# Nanobody variants at a helix and strand surface of toxin RelE

The nanobody (VHH) in this series covered a surface of the Bacilli toxin RelE formed by helices, an N-terminal strand and the loop that follows it. The surface mixed hydrophobic side chains with acidic and basic ones. All structures were modelled, and each binding outcome was a prediction drawn from a computed interface, not a measurement.

Target sequence: MKKYNFDVYEKENGEAPFLEYLDSLDVKSRAKILRAITIVEDFGVHSPPGYIDHLDDGIYELRVKFSSNIFRCLYFHFSNNKYIITHGFTKKTQKTPSREITKSKEYRKDYLERKGDKDEK

Starting nanobody: EVQLVESGGGLVQAGGSLRLFCAASGFAVSDYGVSWLRQAPGKRREWVALIDMEGLALYADSVKDRFTISRDNAKNTVSLQMNSLKPEDTAIYFCARTYWISLDSLTLRFYYWGQGTQVTVSS

Predicted structure:
């Protein structure tokens, strides 16, 4: 059984920030990110060094280095082995901007409030 | 504008074969995952098959070894070859652009649905 099962956050209007991010990338970058998600699903916290990191208050980062870019997918733990990717962004530096962590926390709050109404089981 | 249009449905006897086509416009079929789904009368839409941007094909257990998904980049189409058809394959078949977040948990997101094409398998 996989260590993590990823899903993606959707706003109330159905818009998925992570999928919009993937749409903005070229096909090779998208493929690398989707493959990295599979690796992290298999290994979880035991993922190879540099793949995941804890940022703050239960917000985690999945990193993909490709073509001199660092693609970053922020996520949180929801329940059991289910993890929710809130959004992605690209930065060439190693440091994750605090505004992105804040955005992920805001998406987490929205997710939990709406999922708490329907899928608490 | 992204659009997908299904065709090739029809009436076929059990044991027969049928080939469905999904014509894409507004994107190259090689740049995204594309799925076939089906909806039988009174049932929920169910995933049938996927071909991803690297050419990997996946199938639902109920159609494995009978159905083959393939892609024609020159025509910008995805097709579904359906062999050894059974009455329970009767459904409206849809194609949809797909993000494949997790293979093993089947976490799929479907965008840009077609109108569907009817497949009816008579006994």
């Amino acid at each position: 059984m996989k260590k993590y099962n990823f899903d993606v956050y959707e706003k109330e209007n159905g818009e998925a920030p992570f999928l919009e991010y993937l749409d903005s990338l070229d096909v090779k970058s998208r493929a690398k990110i989707l493959r990295a998600i599979t690796i992290v699903e298999d290994f979880g916290v035991h993922s190879p060094p540099g793949y995941i990191d804890h940022l703050d208050d239960g917000i985690y980062e999945l990193r993909v280095k490709f073509s001199s870019n660092i693609f970053r997918c922020l996520y949180f733990h929801f329940s059991n082995n289910k993890y929710i990717i809130t959004h992605g962004f690209t930065k060439k530096t190693q440091k994750t901007p605090s505004r992105e962590i804040t955005k992920s926390k805001e998406y987490r709050k929205d997710y939990l409030e709406r999922k708490g109404d329907k899928d608490e089981k | 504008e992204v659009q997908l249009v299904e065709s090739g449905g029809g009436l076929v006897q059990a044991g027969g074969s049928l080939r469905l086509f999904c014509a894409a416009s507004g994107f190259a079929v090689s740049d995204y995952g594309v799925s076939w789904l089906r909806q039988a009368p009174g049932k929920r839409r169910e995933w049938v098959a996927l071909i991803d941007m690297e050419g990997l094909a996946l199938y639902a257990d109920s159609v494995k070894d009978r159905f083959t998904i393939s892609r024609d980049n020159a025509k910008n189409t995805v097709s579904l070859q359906m062999n050894s058809l059974k009455p329970e394959d009767t459904a409206i078949y849809f194609c949809a652009r797909t993000y494949w977040i997790s293979l093993d948990s089947l976490t799929l997101r479907f965008y840009y649905w077609g109108q569907g094409t009817q497949v009816t398998v008579s006994s």

Residues are numbered sequentially along each chain, not by an antibody scheme. Each step made one edit to the parent, the best binder up to that point, and only helpful edits were carried forward.

## CDR3 and CDR1 side chains

Step 1 made S105K in CDR3 of the starting design, which had no reliable pose from which to read contacts. The edit was predicted to be harmful. The variant could not be placed reliably either, so the cause remained unknown.

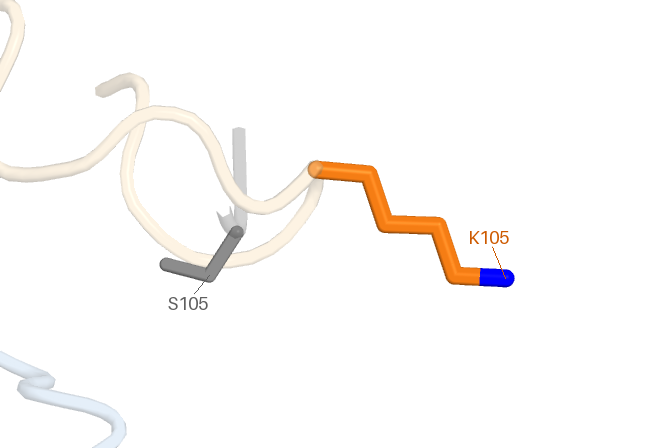
S105K, with the old binder laid onto the new pose, the old side chain gray and the new one orange; target residues, blue in close-ups, are too distant to appear. These views use one predicted model apiece and draw its polar contacts as dashes; some don't hold up in repeat predictions, and the text doesn't count them.

Step 2 tried Y32Q in CDR1, where the tyrosine's partners were likewise undefined. This was also predicted to be harmful, and no dependable pose emerged to explain it.

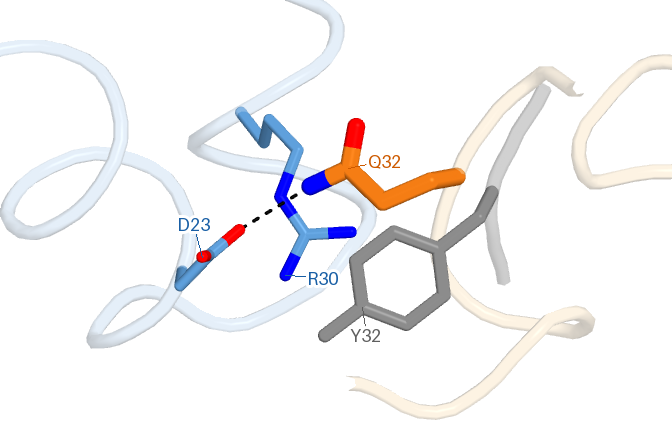
Y32Q with target D23 and R30.

Step 3 introduced Y111Q at a CDR3 tyrosine with no assignable contacts. The edit was predicted to be helpful and entered the parent. The binder now took a defined pose, with Q111 hydrogen-bonded to target D23. A flexible amide probably suited this carboxylate better than a bulky ring.

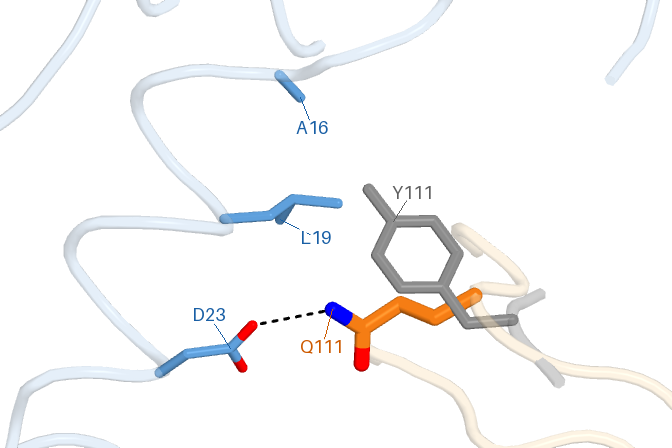
Y111Q with target A16, L19 and D23.

## CDR3 at the hydrophobic patch

In step 4, I101N replaced an isoleucine that lay against target strand residues F6 and V8. It was predicted to be very harmful. The defined pose was lost, probably because a polar amide could not stand in for a hydrocarbon on this nonpolar surface.

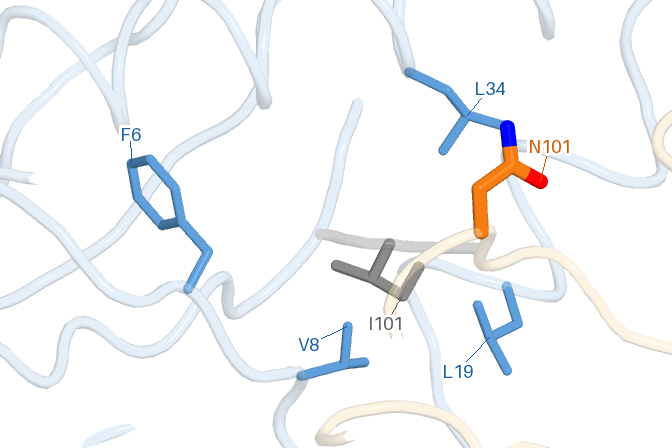
I101N laid onto the earlier design's pose, with target F6, V8, L19 and L34.

Step 5 made W100L, where the tryptophan only grazed target L34. Predicted to be helpful, the edit was kept. Leucine made equally little contact, but binder Y99 shifted its packing from target D23 to L34, while binder D104 came near the like-charged target E41. The benefit may have been indirect, with the smaller residue letting its neighbour settle.

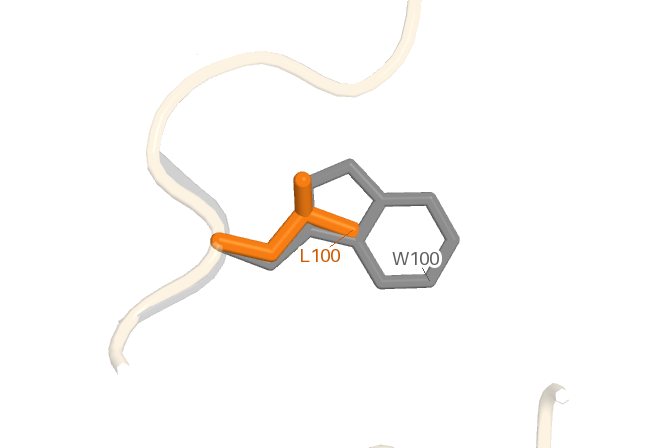
W100L, with no target residue near enough to draw.

Step 6 tested Y99L. The tyrosine rested against target L19, L22, R30 and L34 and hydrogen-bonded to both the backbone and side chain of target D23. The edit was predicted to be strongly harmful and left no reliable pose. Hydrophobicity alone apparently could not replace the ring and its hydroxyl.

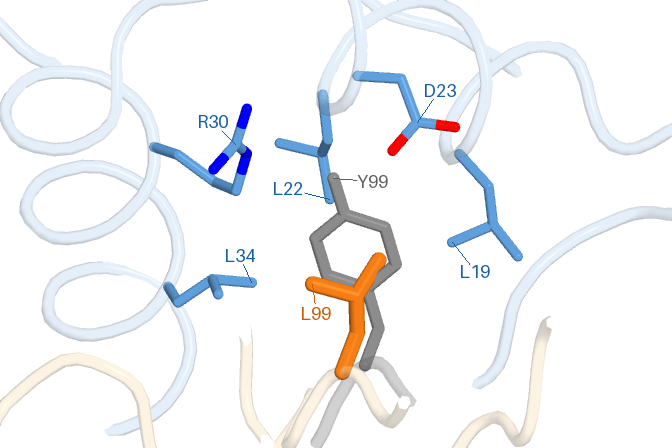
Y99L with target L19, L22, D23, R30 and L34.

In step 7, Y99T replaced the same tyrosine, with its helix packing and bonds to target D23. This was predicted to be harmful. Threonine still met target L19 and L34, and binder Q111 gained packing against L19, but position 99 lost its other partners, presumably for lack of reach. The contacts did not explain why threonine cost less than leucine.

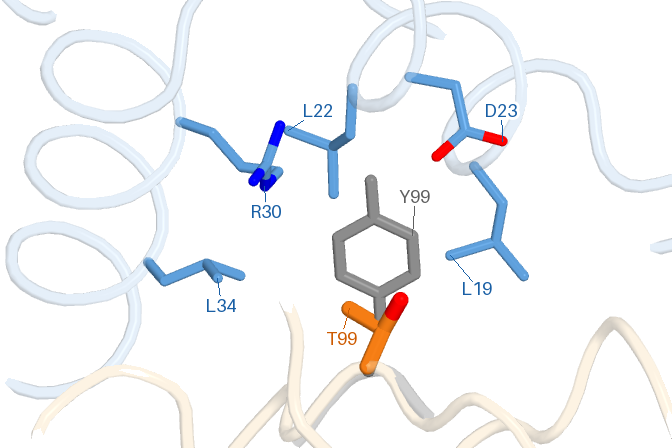
Y99T with target L19, L22, D23, R30 and L34.

## Polar positions around the patch

Step 8 made E54Y in CDR2, where the glutamate lay against target A31 and formed a salt bridge with target R35. The edit was predicted to be harmless, with no real gain, so the parent stood. Tyrosine only brushed A31, and binder Y99 lost its bond to the target D23 backbone. Binder D104 also moved away from target E41 and D42, which may have offset the losses.

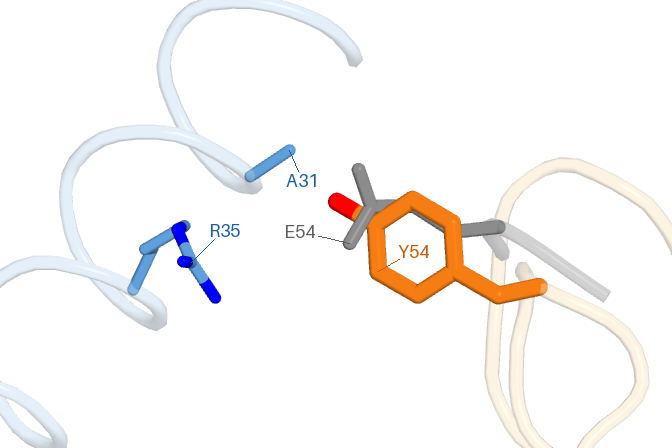
E54Y with target A31 and R35.

Step 9, S105G, removed a side chain in light contact with target K2, N5 and E41. Predicted binding was essentially unchanged. Glycine grazed only N5, binder S102 gained a hydrogen bond to that residue, and binder D104 drew away from target E41. The serine seemed to contribute little in this parent.

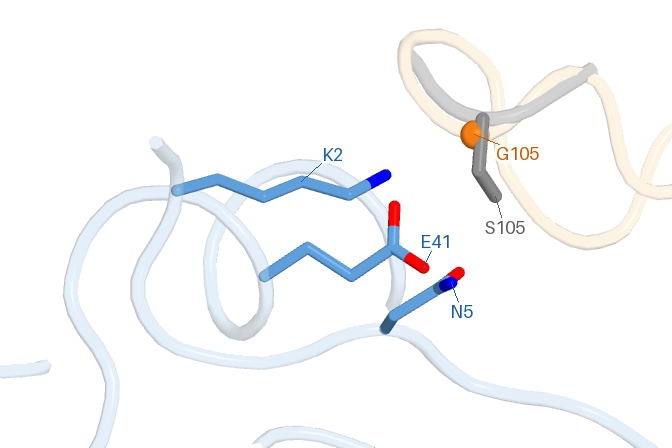
S105G with target K2, N5 and E41.

## CDR1 beside the target helix

In step 10, S30I changed a serine that skimmed target V27. The edit was predicted to be harmless but was not retained. Isoleucine found no steady partner, suggesting a peripheral position, although binder R109 gained a bond to the target V8 backbone and packing against target E10.

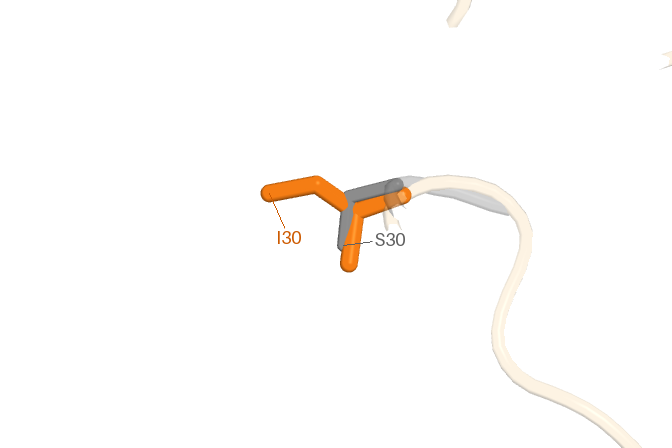
S30I, with no target residue close enough to show.

Step 11 made D31P. The aspartate sat against target V27, and its backbone hydrogen-bonded to target R30. Proline was predicted to be harmful, yet it kept both contacts. Elsewhere, binder R109 bonded to the target V8 backbone, binder D104 left target E41, and binder E54 lost its salt bridge to target R35. That bridge had been dispensable in step 8, so the contacts gave no clear explanation; proline may have constrained the loop.

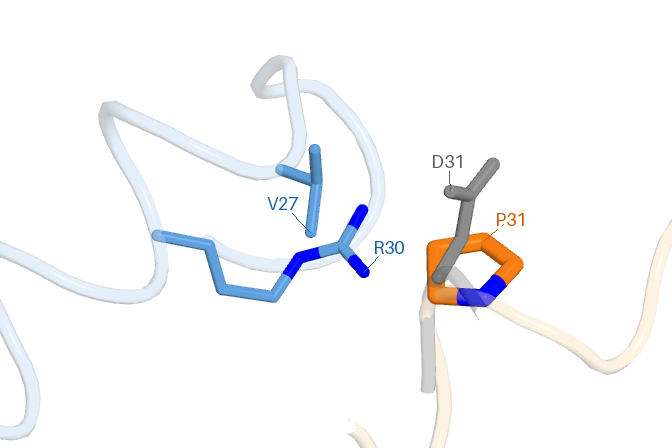
D31P with target V27 and R30.

## CDR3 and the acidic residues

Step 12 introduced R109T. The arginine formed salt bridges with target D7 and E10 and lay along target V8 and L19. The edit was predicted to be harmful. Threonine kept only a faint contact with L19, and although binder D104 moved away from target E41, the loss of charge pairing and reach probably mattered more.

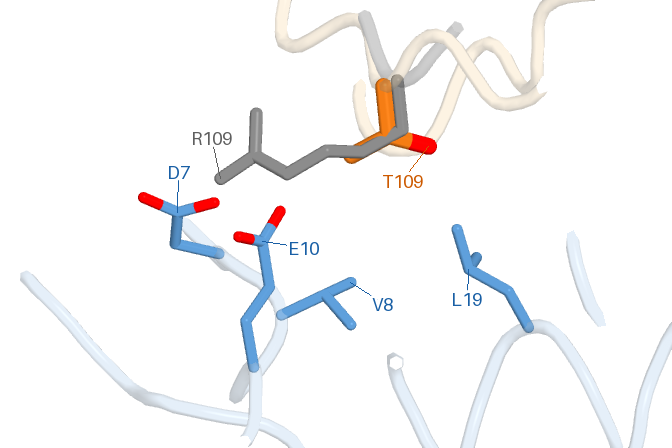
R109T with target D7, V8, E10 and L19.

In step 13, D104S replaced an aspartate that contacted target K2 and sat near target E41 and D42. It was predicted to be helpful, and the variant became the parent. Serine hydrogen-bonded to E41, which likely turned a repulsion between acids into a favorable polar contact.

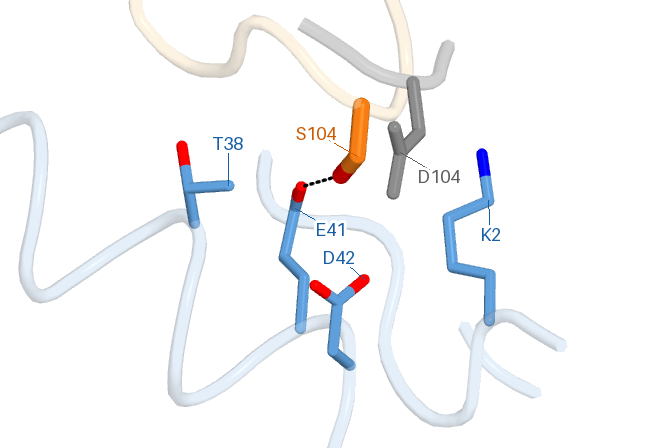
D104S with target K2, T38, E41 and D42.

Step 14 applied Y99L to this parent, whose tyrosine still contacted target L19, L22, R30 and L34 and bonded to D23. Again the edit was predicted to be very harmful. Leucine reached only L19 and L22. New hydrogen bonds from binder Y32, S105 and T107 to target D23, N5 and the F6 backbone, respectively, apparently could not compensate.

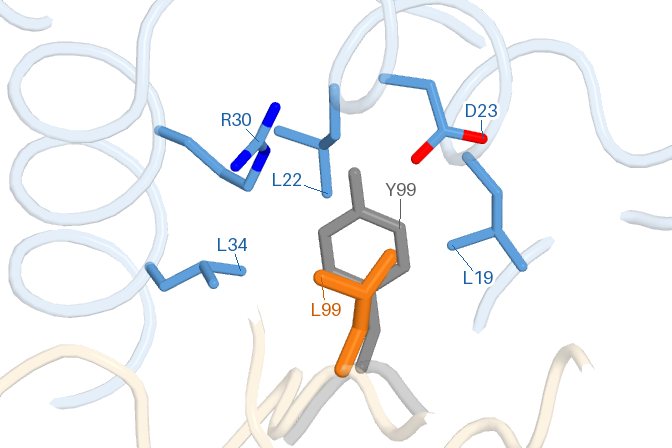
Y99L with target L19, L22, D23, R30 and L34.

Step 15 made S102G at a serine hydrogen-bonded to target E41. Glycine was predicted to be helpful and was carried forward. It touched target I37, T38 and E41 only lightly, but its neighbours gained hydrogen bonds: the binder L103 backbone to target T38, binder S104 to target D42, and the binder S105 backbone to target E41. A smaller, more flexible residue probably let the loop fit closer to the helix.

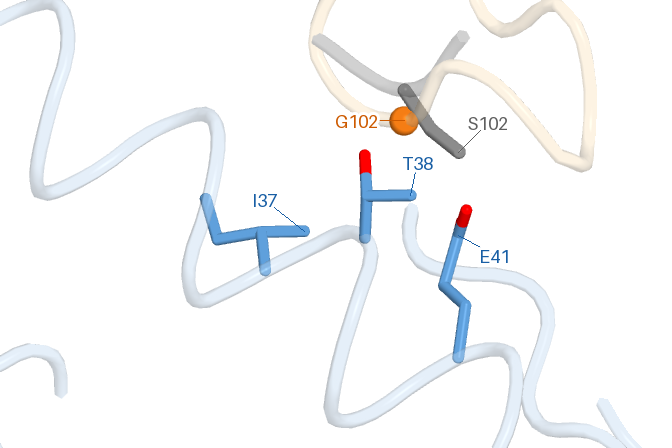
S102G with target I37, T38 and E41.

## Side chains near target R30

Step 16 tested Y99N, with the tyrosine still bonded to target D23 and set among target L19, L22, R30 and L34. The edit was predicted to be severely harmful, and the binder could no longer be placed with confidence. A short polar side chain likely supplied neither the ring's surface nor its reach.

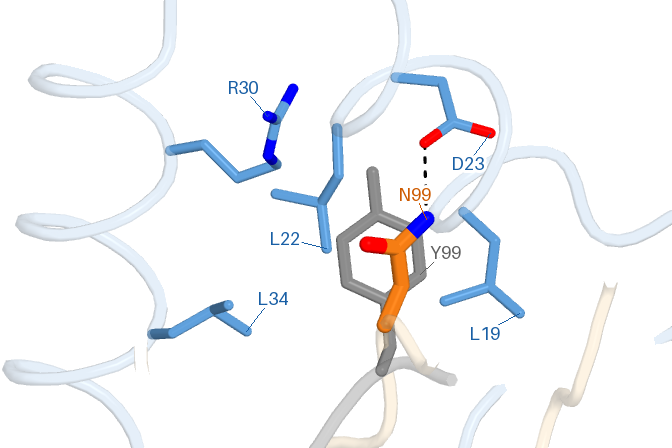
Y99N with target L19, L22, D23, R30 and L34.

Step 17 returned to Y32Q, now with the tyrosine lying against target R30. It was predicted to be harmful. Glutamine hydrogen-bonded to R30, but binder E54 lost its packing against target A31, and binder Y99 shifted from target L34 to D23. The ring may have helped seat these nearby residues.

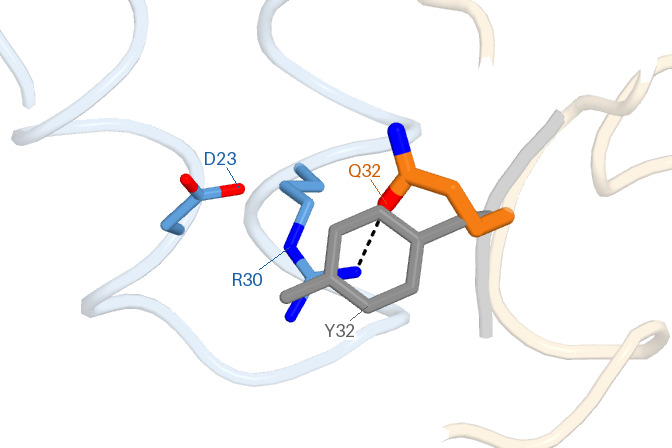
Y32Q with target D23 and R30.

Step 18 made S30R at the binder serine that grazed target V27. Predicted to be harmless, it left the parent in place. Arginine made the same marginal contact, consistent with a position at the rim.

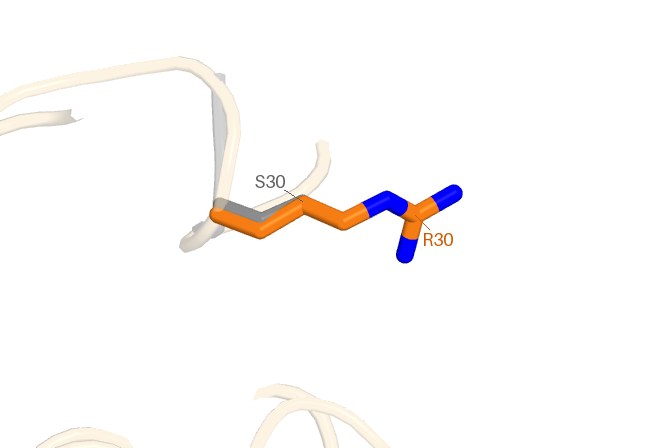
S30R, with no target residue near enough to draw.

## The interface as a whole

The best design carried W100L/S102G/D104S/Y111Q. It had a confidently modelled interface and was predicted to bind far better than the start.

Final nanobody: EVQLVESGGGLVQAGGSLRLFCAASGFAVSDYGVSWLRQAPGKRREWVALIDMEGLALYADSVKDRFTISRDNAKNTVSLQMNSLKPEDTAIYFCARTYLIGLSSLTLRFQYWGQGTQVTVSS

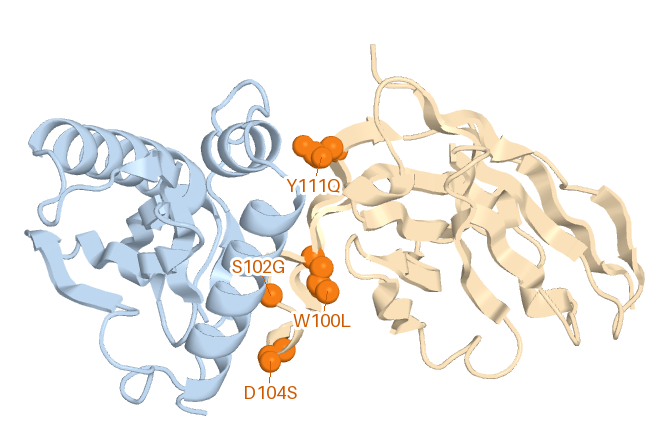
The final complex, with the target pale blue, the binder pale orange and side chains that differ from the start as orange spheres.

The predictions favored a binder anchored by CDR3. Position 99 called for tyrosine, which covered the target's helical leucines while bonding to target D23. Position 101 favored a hydrophobic side chain, with isoleucine finally resting against target V8 and I37. Position 109 favored a long, positive side chain that reached target D7 and E10. In CDR1, an aromatic ring at position 32 suited target R30 better than an amide. Binder M53 packed along the target helix and binder R97 paired with target D23, though neither was varied.

Around these anchors, the models preferred leucine to tryptophan at binder position 100, glycine at 102, a small neutral hydrogen-bond donor at 104 and glutamine at 111. Binder positions 30 and 54 tolerated the replacements tried. The predictions argued against shorter side chains at 99 or 109, a polar residue at 101, proline at 31, lysine at 105, and a negative charge facing target E41 and D42.